# Mutations in a minibinder against a Photobacterium zinc-binding domain-containing protein

A lone tryptophan, set on a strand among acidic and hydrophobic residues, marked the site on the target, a zinc-binding domain-containing protein from Photobacterium. A 93-residue minibinder faced this site mainly through its first and fourth helices. All structures and binding outcomes described here were computed, not measured.

Target sequence: MSAVVNPYALTDKRLAQGMATGIFAITELGLEKKCTMCGDWYPFDDEFYQSYFIKAKNRHQVKAECKACCIERYRNHLRKKPQ

Starting design: SLSEAEKAELQTMLRKGIRALHKVGRNADKKRDFATDFLEMYREQVERFGGDKRRLAIVDKHMGRILAAKTAHEIFRIFREFALEMMRSIAED

Computed backbone of the complex, before any changes:
């Protein structure tokens, strides 16, 4: 029904819950997610968010933070890591 | 008024532009340079497709915002707002 690309195959229920809580939105750019770290909106796909398939649950898990914020956190962690 | 093909072309440029801007990375100066170059090119396309004054004003407004922006996050956010406002204007044509 929807023309919106849903690359992680979220159920209609999960999409509706996310939109009601303000973490997902459908805009002229398609399905977007709000990054929990920076608060900015990005297209909800593997270019902007990291995902993994969890075999035990037979579903994808997508990180709440965008890739840019994850990379920044990782780089800060390396700078502080004792050697 | 814009044909359906012209609308699609202008909208496709915006969708590709936001992903290309993201790929520039986290350097604010480089991201600003890309974004301003994109808006200049986009302004030329708006003029080529009839020069709608409302759409030209959208470009000029966001150009000023991008030039004043300090961080890569701000530049991306402004560019996204530009793309959304422009897409809405095109859709209403």
């Amino acid at each position: 029904m929807s023309a919106v690309v849903n690359p992680y195959a979220l159920t209609d229920k999960r999409l509706a819950q996310g939109m009601a809580t303000g973490i997902f939105a459908i805009t002229e750019l398609g399905l977007e997610k709000k990054c929990t770290m920076c608060g900015d909106w990005y297209p909800f796909d593997d270019e902007f968010y990291q995902s993994y398939f969890i075999k035990a649950k037979n579903r994808h898990q997508v990180k709440a933070e965008c890739k840019a914020c994850c990379i920044e956190r990782y780089r800060n962690h390396l700078r502080k890591k004792p050697q | 008024s814009l044909s359906e093909a012209e609308k699609a072309e202008l909208q496709t440029m915006l969708r590709k532009g936001i992903r290309a801007l993201h790929k520039v990375g986290r350097n604010a100066d480089k991201k600003r340079d890309f974004a301003t170059d994109f808006l200049e090119m986009y302004r030329e396309q708006v003029e080529r497709f009839g020069g709608d004054k409302r759409r030209l004003a959208i470009v000029d407004k966001h150009m000023g915002r991008i030039l004043a922006a300090k961080t890569a996050h701000e530049i991306f956010r402004i560019f996204r707002e530009f793309a959304l406002e422009m897409m809405r204007s095109i859709a209403e044509d």

Each trial mutated the incumbent, the best design up to that point.

## Trial 1. R19S/L84H

This pair replaced binder Arg19 on helix 1 and Leu84 on helix 4. Arg19 had formed salt bridges with target Asp45 and Glu47 while lying against Pro43, Glu47 and Phe48, and Leu84 had rested on target Glu28 and Leu29. The variant came out far behind in the prediction. No reliable complex emerged, and the cost could not be divided between the two mutations.

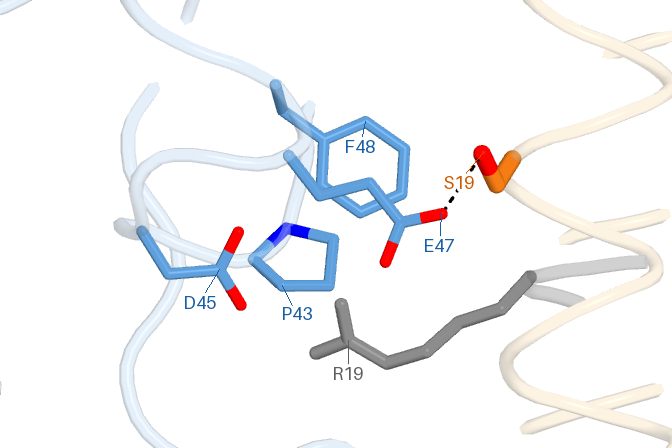
R19S near target Pro43, Asp45, Glu47 and Phe48, with the old side chain in gray, the new one in orange and target residues in blue. These views use one predicted model apiece and draw its polar contacts as dashes; some don't hold up in repeat predictions, and the text doesn't count them.

## Trial 2. L84A

L84A shortened the leucine that had touched target Glu28 and Leu29. Computed binding went down sharply, and the binder could not be placed with confidence. The methyl group of alanine was probably too short to preserve the hydrophobic contact.

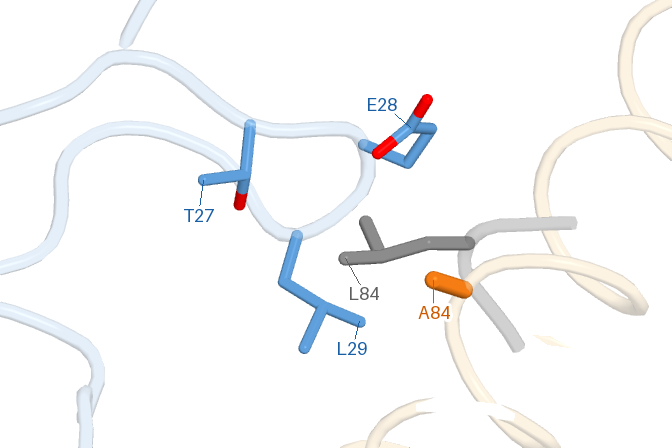
L84A beside target Thr27, Glu28 and Leu29.

## Trial 3. R19F

R19F put an aromatic ring in place of the arginine paired with target Asp45 and Glu47. The variant was predicted to bind far worse, with no dependable pose. Although target Pro43 and Phe48 offered nonpolar surface, a bulky, uncharged ring was presumably a poor neighbor for the carboxylates.

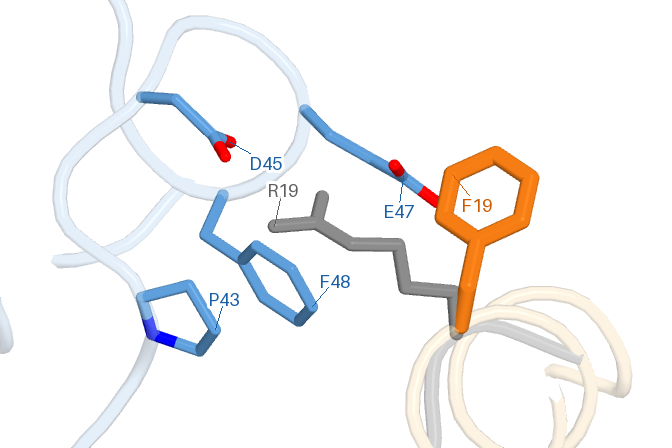
R19F laid onto the earlier design's pose, with target Pro43, Asp45, Glu47 and Phe48.

## Trial 4. R19Q

Neutral, polar glutamine replaced the same arginine, the partner of target Asp45 and Glu47. The mutation was predicted to diminish binding, though less severely than R19F. The binding mode was uncertain. An amide can donate hydrogen bonds, but it likely could not make up for the charge and reach of arginine.

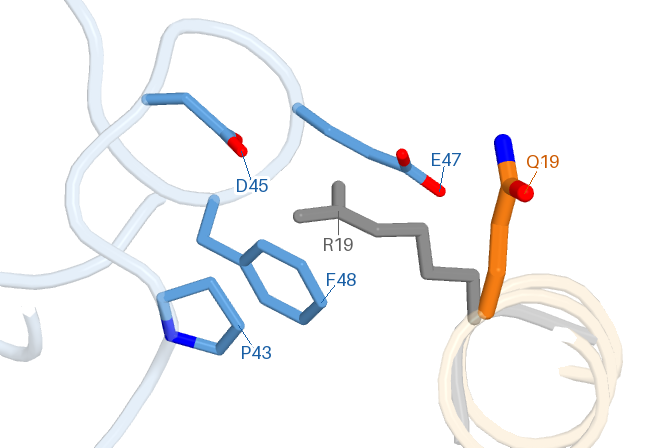
R19Q superimposed on the earlier design's pose, near target Pro43, Asp45, Glu47 and Phe48.

## Trial 5. R19V/F76M

R19V removed the salt bridges to target Asp45 and Glu47, while F76M replaced a helix 4 ring that had lain against target Tyr42 and Phe48. This variant came out behind in the prediction and lacked a well-defined pose. Lost charge pairing fitted the other results at position 19, but the share due to F76M was unknown.

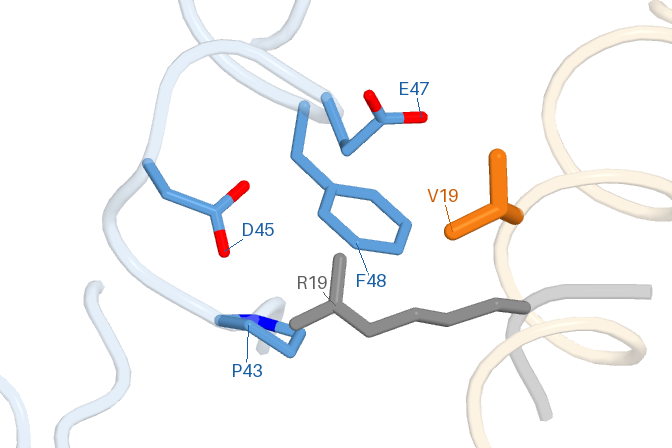
R19V with target Pro43, Asp45, Glu47 and Phe48.

## Trial 6. M87Y

M87Y exchanged a flexible helix 4 methionine, in contact with target Glu28 and Leu29, for tyrosine. Computed binding went down. Tyr87 still touched Glu28 but no longer Leu29. Elsewhere, binder Arg19 lost contact with target Pro43, and binder His73 gained a hydrogen bond to target Tyr42. The rigid ring may have fitted less well around Leu29 than methionine had.

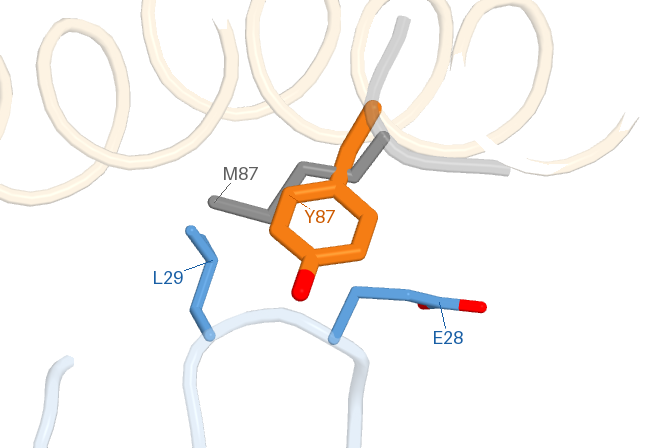
M87Y next to target Glu28 and Leu29.

## Trial 7. R80E

R80E reversed the charge of a helix 4 arginine that had formed a salt bridge with target Glu32 and leaned on the tryptophan, Trp41. By the model, the variant was much less likely to bind. No trustworthy pose was obtained, but repulsion between the new carboxylate and Glu32 was a plausible contributor.

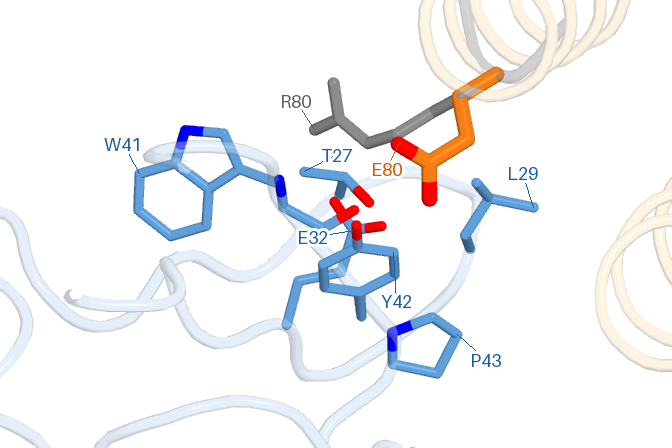
R80E laid onto the earlier design's pose, with target residues including Leu29, Glu32 and Trp41.

## Trial 8. R80Y

Tyrosine took the place of the arginine that had met target Glu32 and Trp41. This was predicted to diminish binding greatly, leaving the binder's placement unresolved. The result suggested that losing the positive charge was costly even without charge reversal, and that an aromatic neighbor for Trp41 was no substitute.

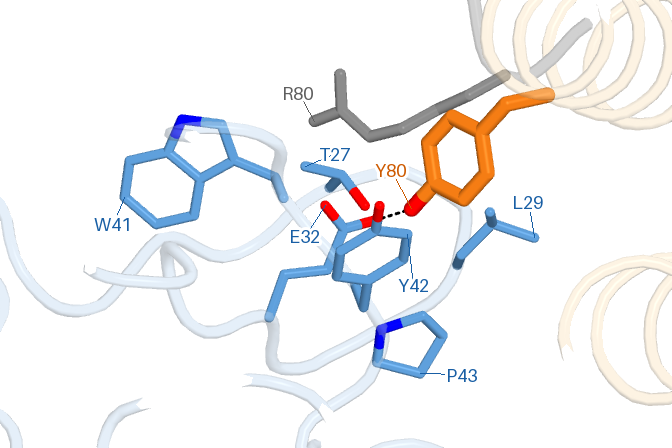
R80Y among target Thr27, Leu29, Glu32, Trp41, Tyr42 and Pro43.

## Trial 9. I18V/R26L

I18V trimmed a helix 1 residue touching target Leu29. R26L replaced a loop arginine that had formed a salt bridge with target Glu72 but also lay near the positive target Arg75. The pair came out ahead in the prediction and became the incumbent.

Val18 kept the Leu29 contact, and Leu26 settled against target Ala68 and Ile71. Binder His22 gained a hydrogen bond to the backbone of target Glu47, and binder His73 gained hydrogen bonds to target Tyr42 and Glu72. Relief of repulsion and new nonpolar contact may have outweighed the lost salt bridge, although neither mutation was tested alone.

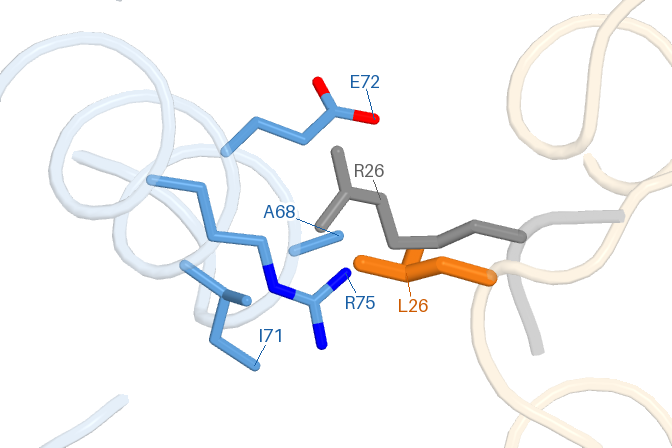
R26L facing target Ala68, Ile71, Glu72 and Arg75.

## Trial 10. R77L

R77L removed a helix 4 arginine that had rested against target Asp40 and formed a salt bridge with it. Computed binding went down steeply, and no convincing complex was found. Leucine probably left the aspartate beside a nonpolar group with no countercharge.

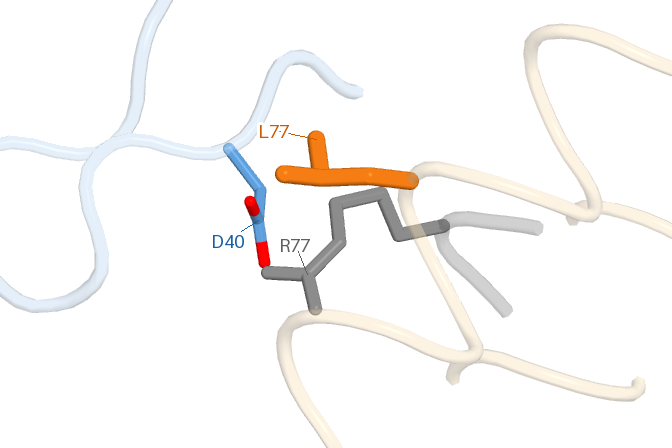
R77L opposite target Asp40.

## Trial 11. Y42H

Y42H changed the binder's own Tyr42, on helix 2, which had made no steady contact with the target. The variant was predicted to bind better and was carried forward. His42 likewise made no lasting target contact, so the contacts did not explain the gain.

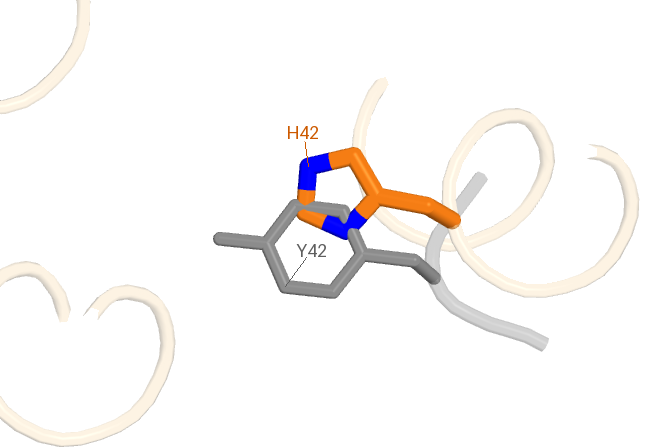
Y42H in the binder, with no target residue close enough to be drawn.

## Trial 12. H22D/R80T

H22D replaced a helix 1 histidine that had touched target Phe48 and hydrogen-bonded to the Glu47 backbone. R80T removed the arginine engaging target Leu29, Glu32 and Trp41. The variant fell far behind in the prediction, without a reliable pose. Loss of Arg80 could have sufficed, though an aspartate near target Glu47 may have added repulsion.

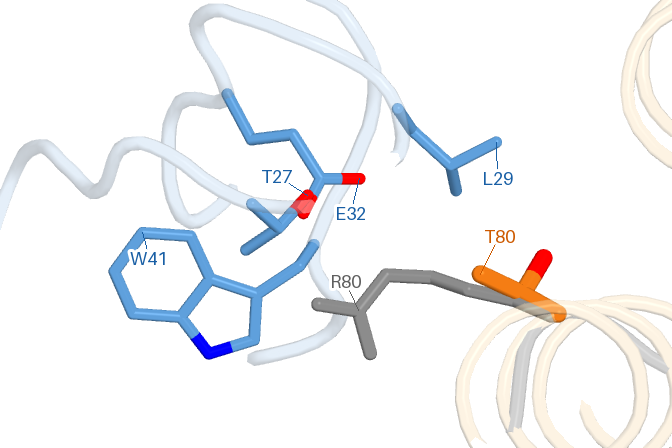
R80T overlaid on the earlier design's pose, with target Thr27, Leu29, Glu32 and Trp41.

## Trial 13. V18D/R88E

Acidic residues replaced binder Val18, which had touched target Leu29, and helix 4 Arg88, which had formed a salt bridge with target Glu28. The model rated this variant far less likely to bind and gave it no definite pose. A charge against Leu29 or repulsion from Glu28 could have been responsible, and the trial did not separate them.

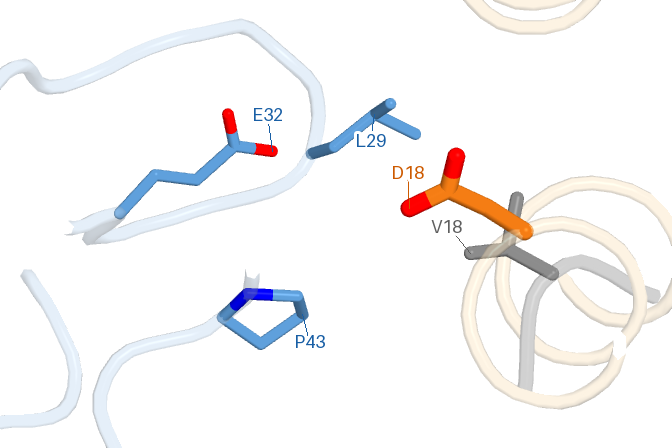
V18D near target Leu29, Glu32 and Pro43.

## Trial 14. V18M/K23H

On helix 1, V18M lengthened the side chain at target Leu29, and K23H replaced a lysine that had only grazed target Glu47. The pair was predicted to bind much worse. Met18 reached target Pro43 as well as Leu29, and His23 hydrogen-bonded to Glu47, while binder His73 lost contact with target Ala68. These shifts did not readily explain so large a drop. Crowding by methionine and the loss of a positive charge near an acidic loop were both possibilities.

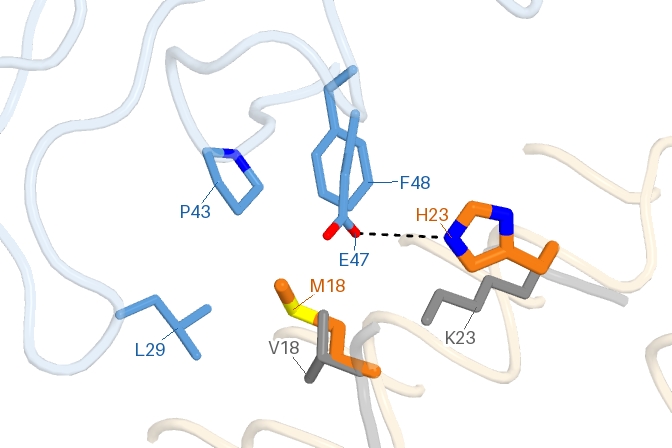
V18M/K23H with target Leu29, Pro43, Glu47 and Phe48.

## Trial 15. R80L

R80L placed a hydrocarbon side chain where arginine had contacted target Leu29 and Trp41 and paired with Glu32. Computed binding went down by a wide margin, and the pose was indeterminate. As with tyrosine, hydrophobic surface apparently could not stand in for a long, positive side chain.

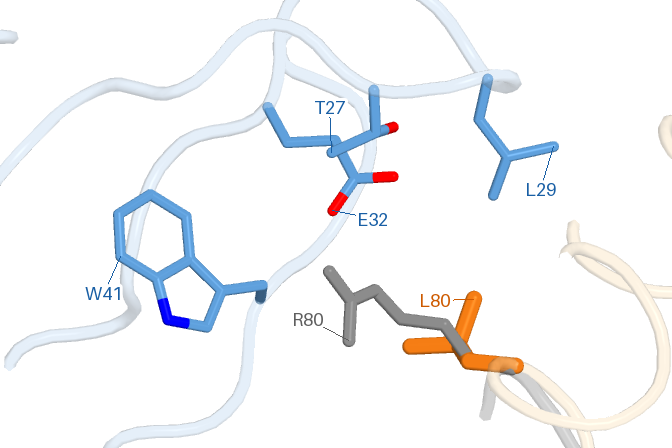
R80L beside target Thr27, Leu29, Glu32 and Trp41.

## Trial 16. F76K

F76K substituted lysine for the ring nestled against target Tyr42 and Phe48. It was predicted to diminish binding strongly. Lys76 touched and hydrogen-bonded to target Tyr42 but lost Phe48, while binder Lys23 gained a salt bridge with target Glu47. The new polar contacts likely could not repay the lost ring packing and the cost of placing a charge among aromatic residues.

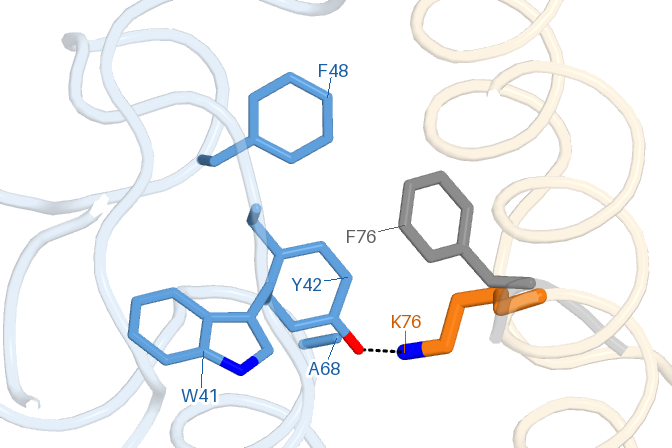
F76K with target Trp41, Tyr42, Phe48 and Ala68.

## Trial 17. R77N

R77N exchanged the arginine paired with target Asp40 for a short, neutral amide. The variant came out far behind the incumbent in the prediction. Asn77 still touched Asp40, but the salt bridge was gone. Together with R77L, this implied that the position needed charge pairing rather than mere contact.

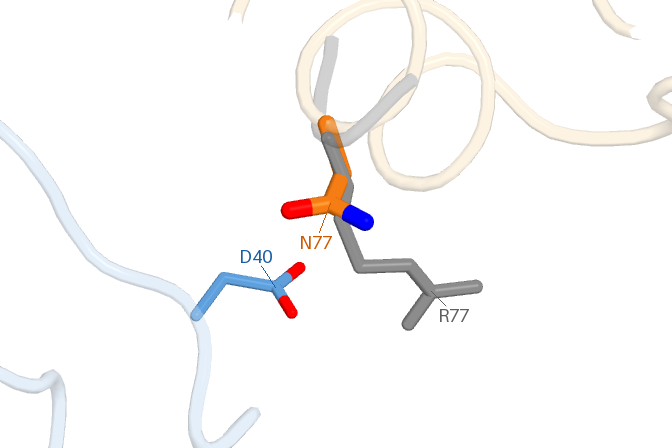
R77N next to target Asp40.

## Trial 18. H22F

H22F replaced the histidine that had lain against target Phe48 and hydrogen-bonded to the Glu47 backbone. The mutation was predicted to boost binding and was kept. Phe22 gave up the hydrogen bond but contacted target Tyr42, Phe48, Lys67 and Ala68. Binder Lys23 gained a salt bridge with target Glu47, and binder His73 lost contact with target Ala68. The larger, nonpolar ring probably filled this partly aromatic patch more fully.

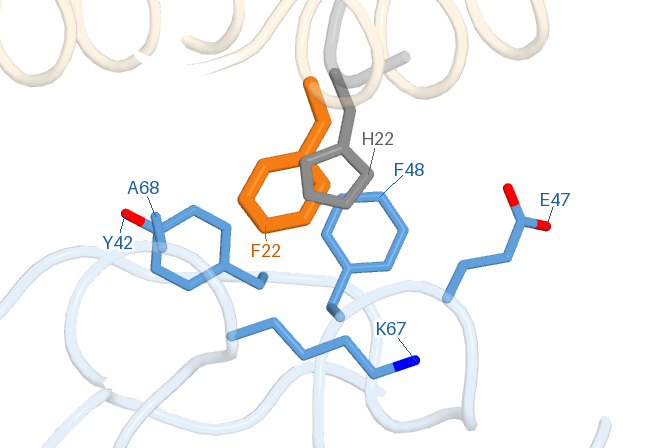
H22F among target Tyr42, Glu47, Phe48, Lys67 and Ala68.

## The final design and what the predictions favored

The best design overall carried I18V/H22F/R26L/Y42H. It was predicted to bind far better than the starting design, and its interface was modelled with confidence.

Final design: SLSEAEKAELQTMLRKGVRALFKVGLNADKKRDFATDFLEMHREQVERFGGDKRRLAIVDKHMGRILAAKTAHEIFRIFREFALEMMRSIAED

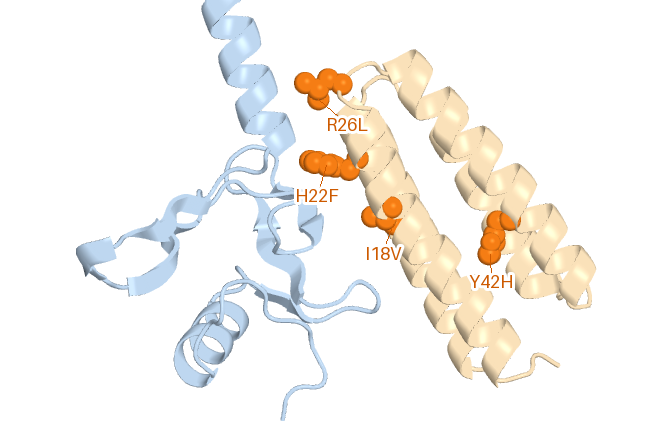
The whole final complex, with the target in pale blue, the binder in pale orange and side chains that differ from the start as orange spheres.

The predictions favored long, positive side chains opposite the target's acids: binder Arg19 at Asp45 and Glu47, Arg77 at Asp40, and Arg80 at Glu32 beside Trp41. Every tested replacement of these arginines lowered computed binding. Binder Lys23 and Arg88 added salt bridges with target Glu47 and Glu28, respectively, but were never mutated alone. Binder Arg15 and His73 supplied hydrogen bonds whose importance went untested.

Between the charges, the model preferred well-fitted nonpolar residues. Binder Phe22 and Phe76 met target Tyr42 and Phe48, while binder Val18, Leu84 and Met87 gathered around target Leu29. Near target Ile71 and Arg75, leucine was favored over arginine at binder position 26, at least in combination with Val18. Binder His42 was also preferred, for no reason visible at the interface.

The predictions argued against neutralizing or reversing the charges at binder positions 19, 77 and 80, shrinking Leu84, putting a bulky ring at position 87, or placing a charge at position 76. Added acids at positions 18, 22 and 88 also looked unfavorable, although they were tried only in paired mutations.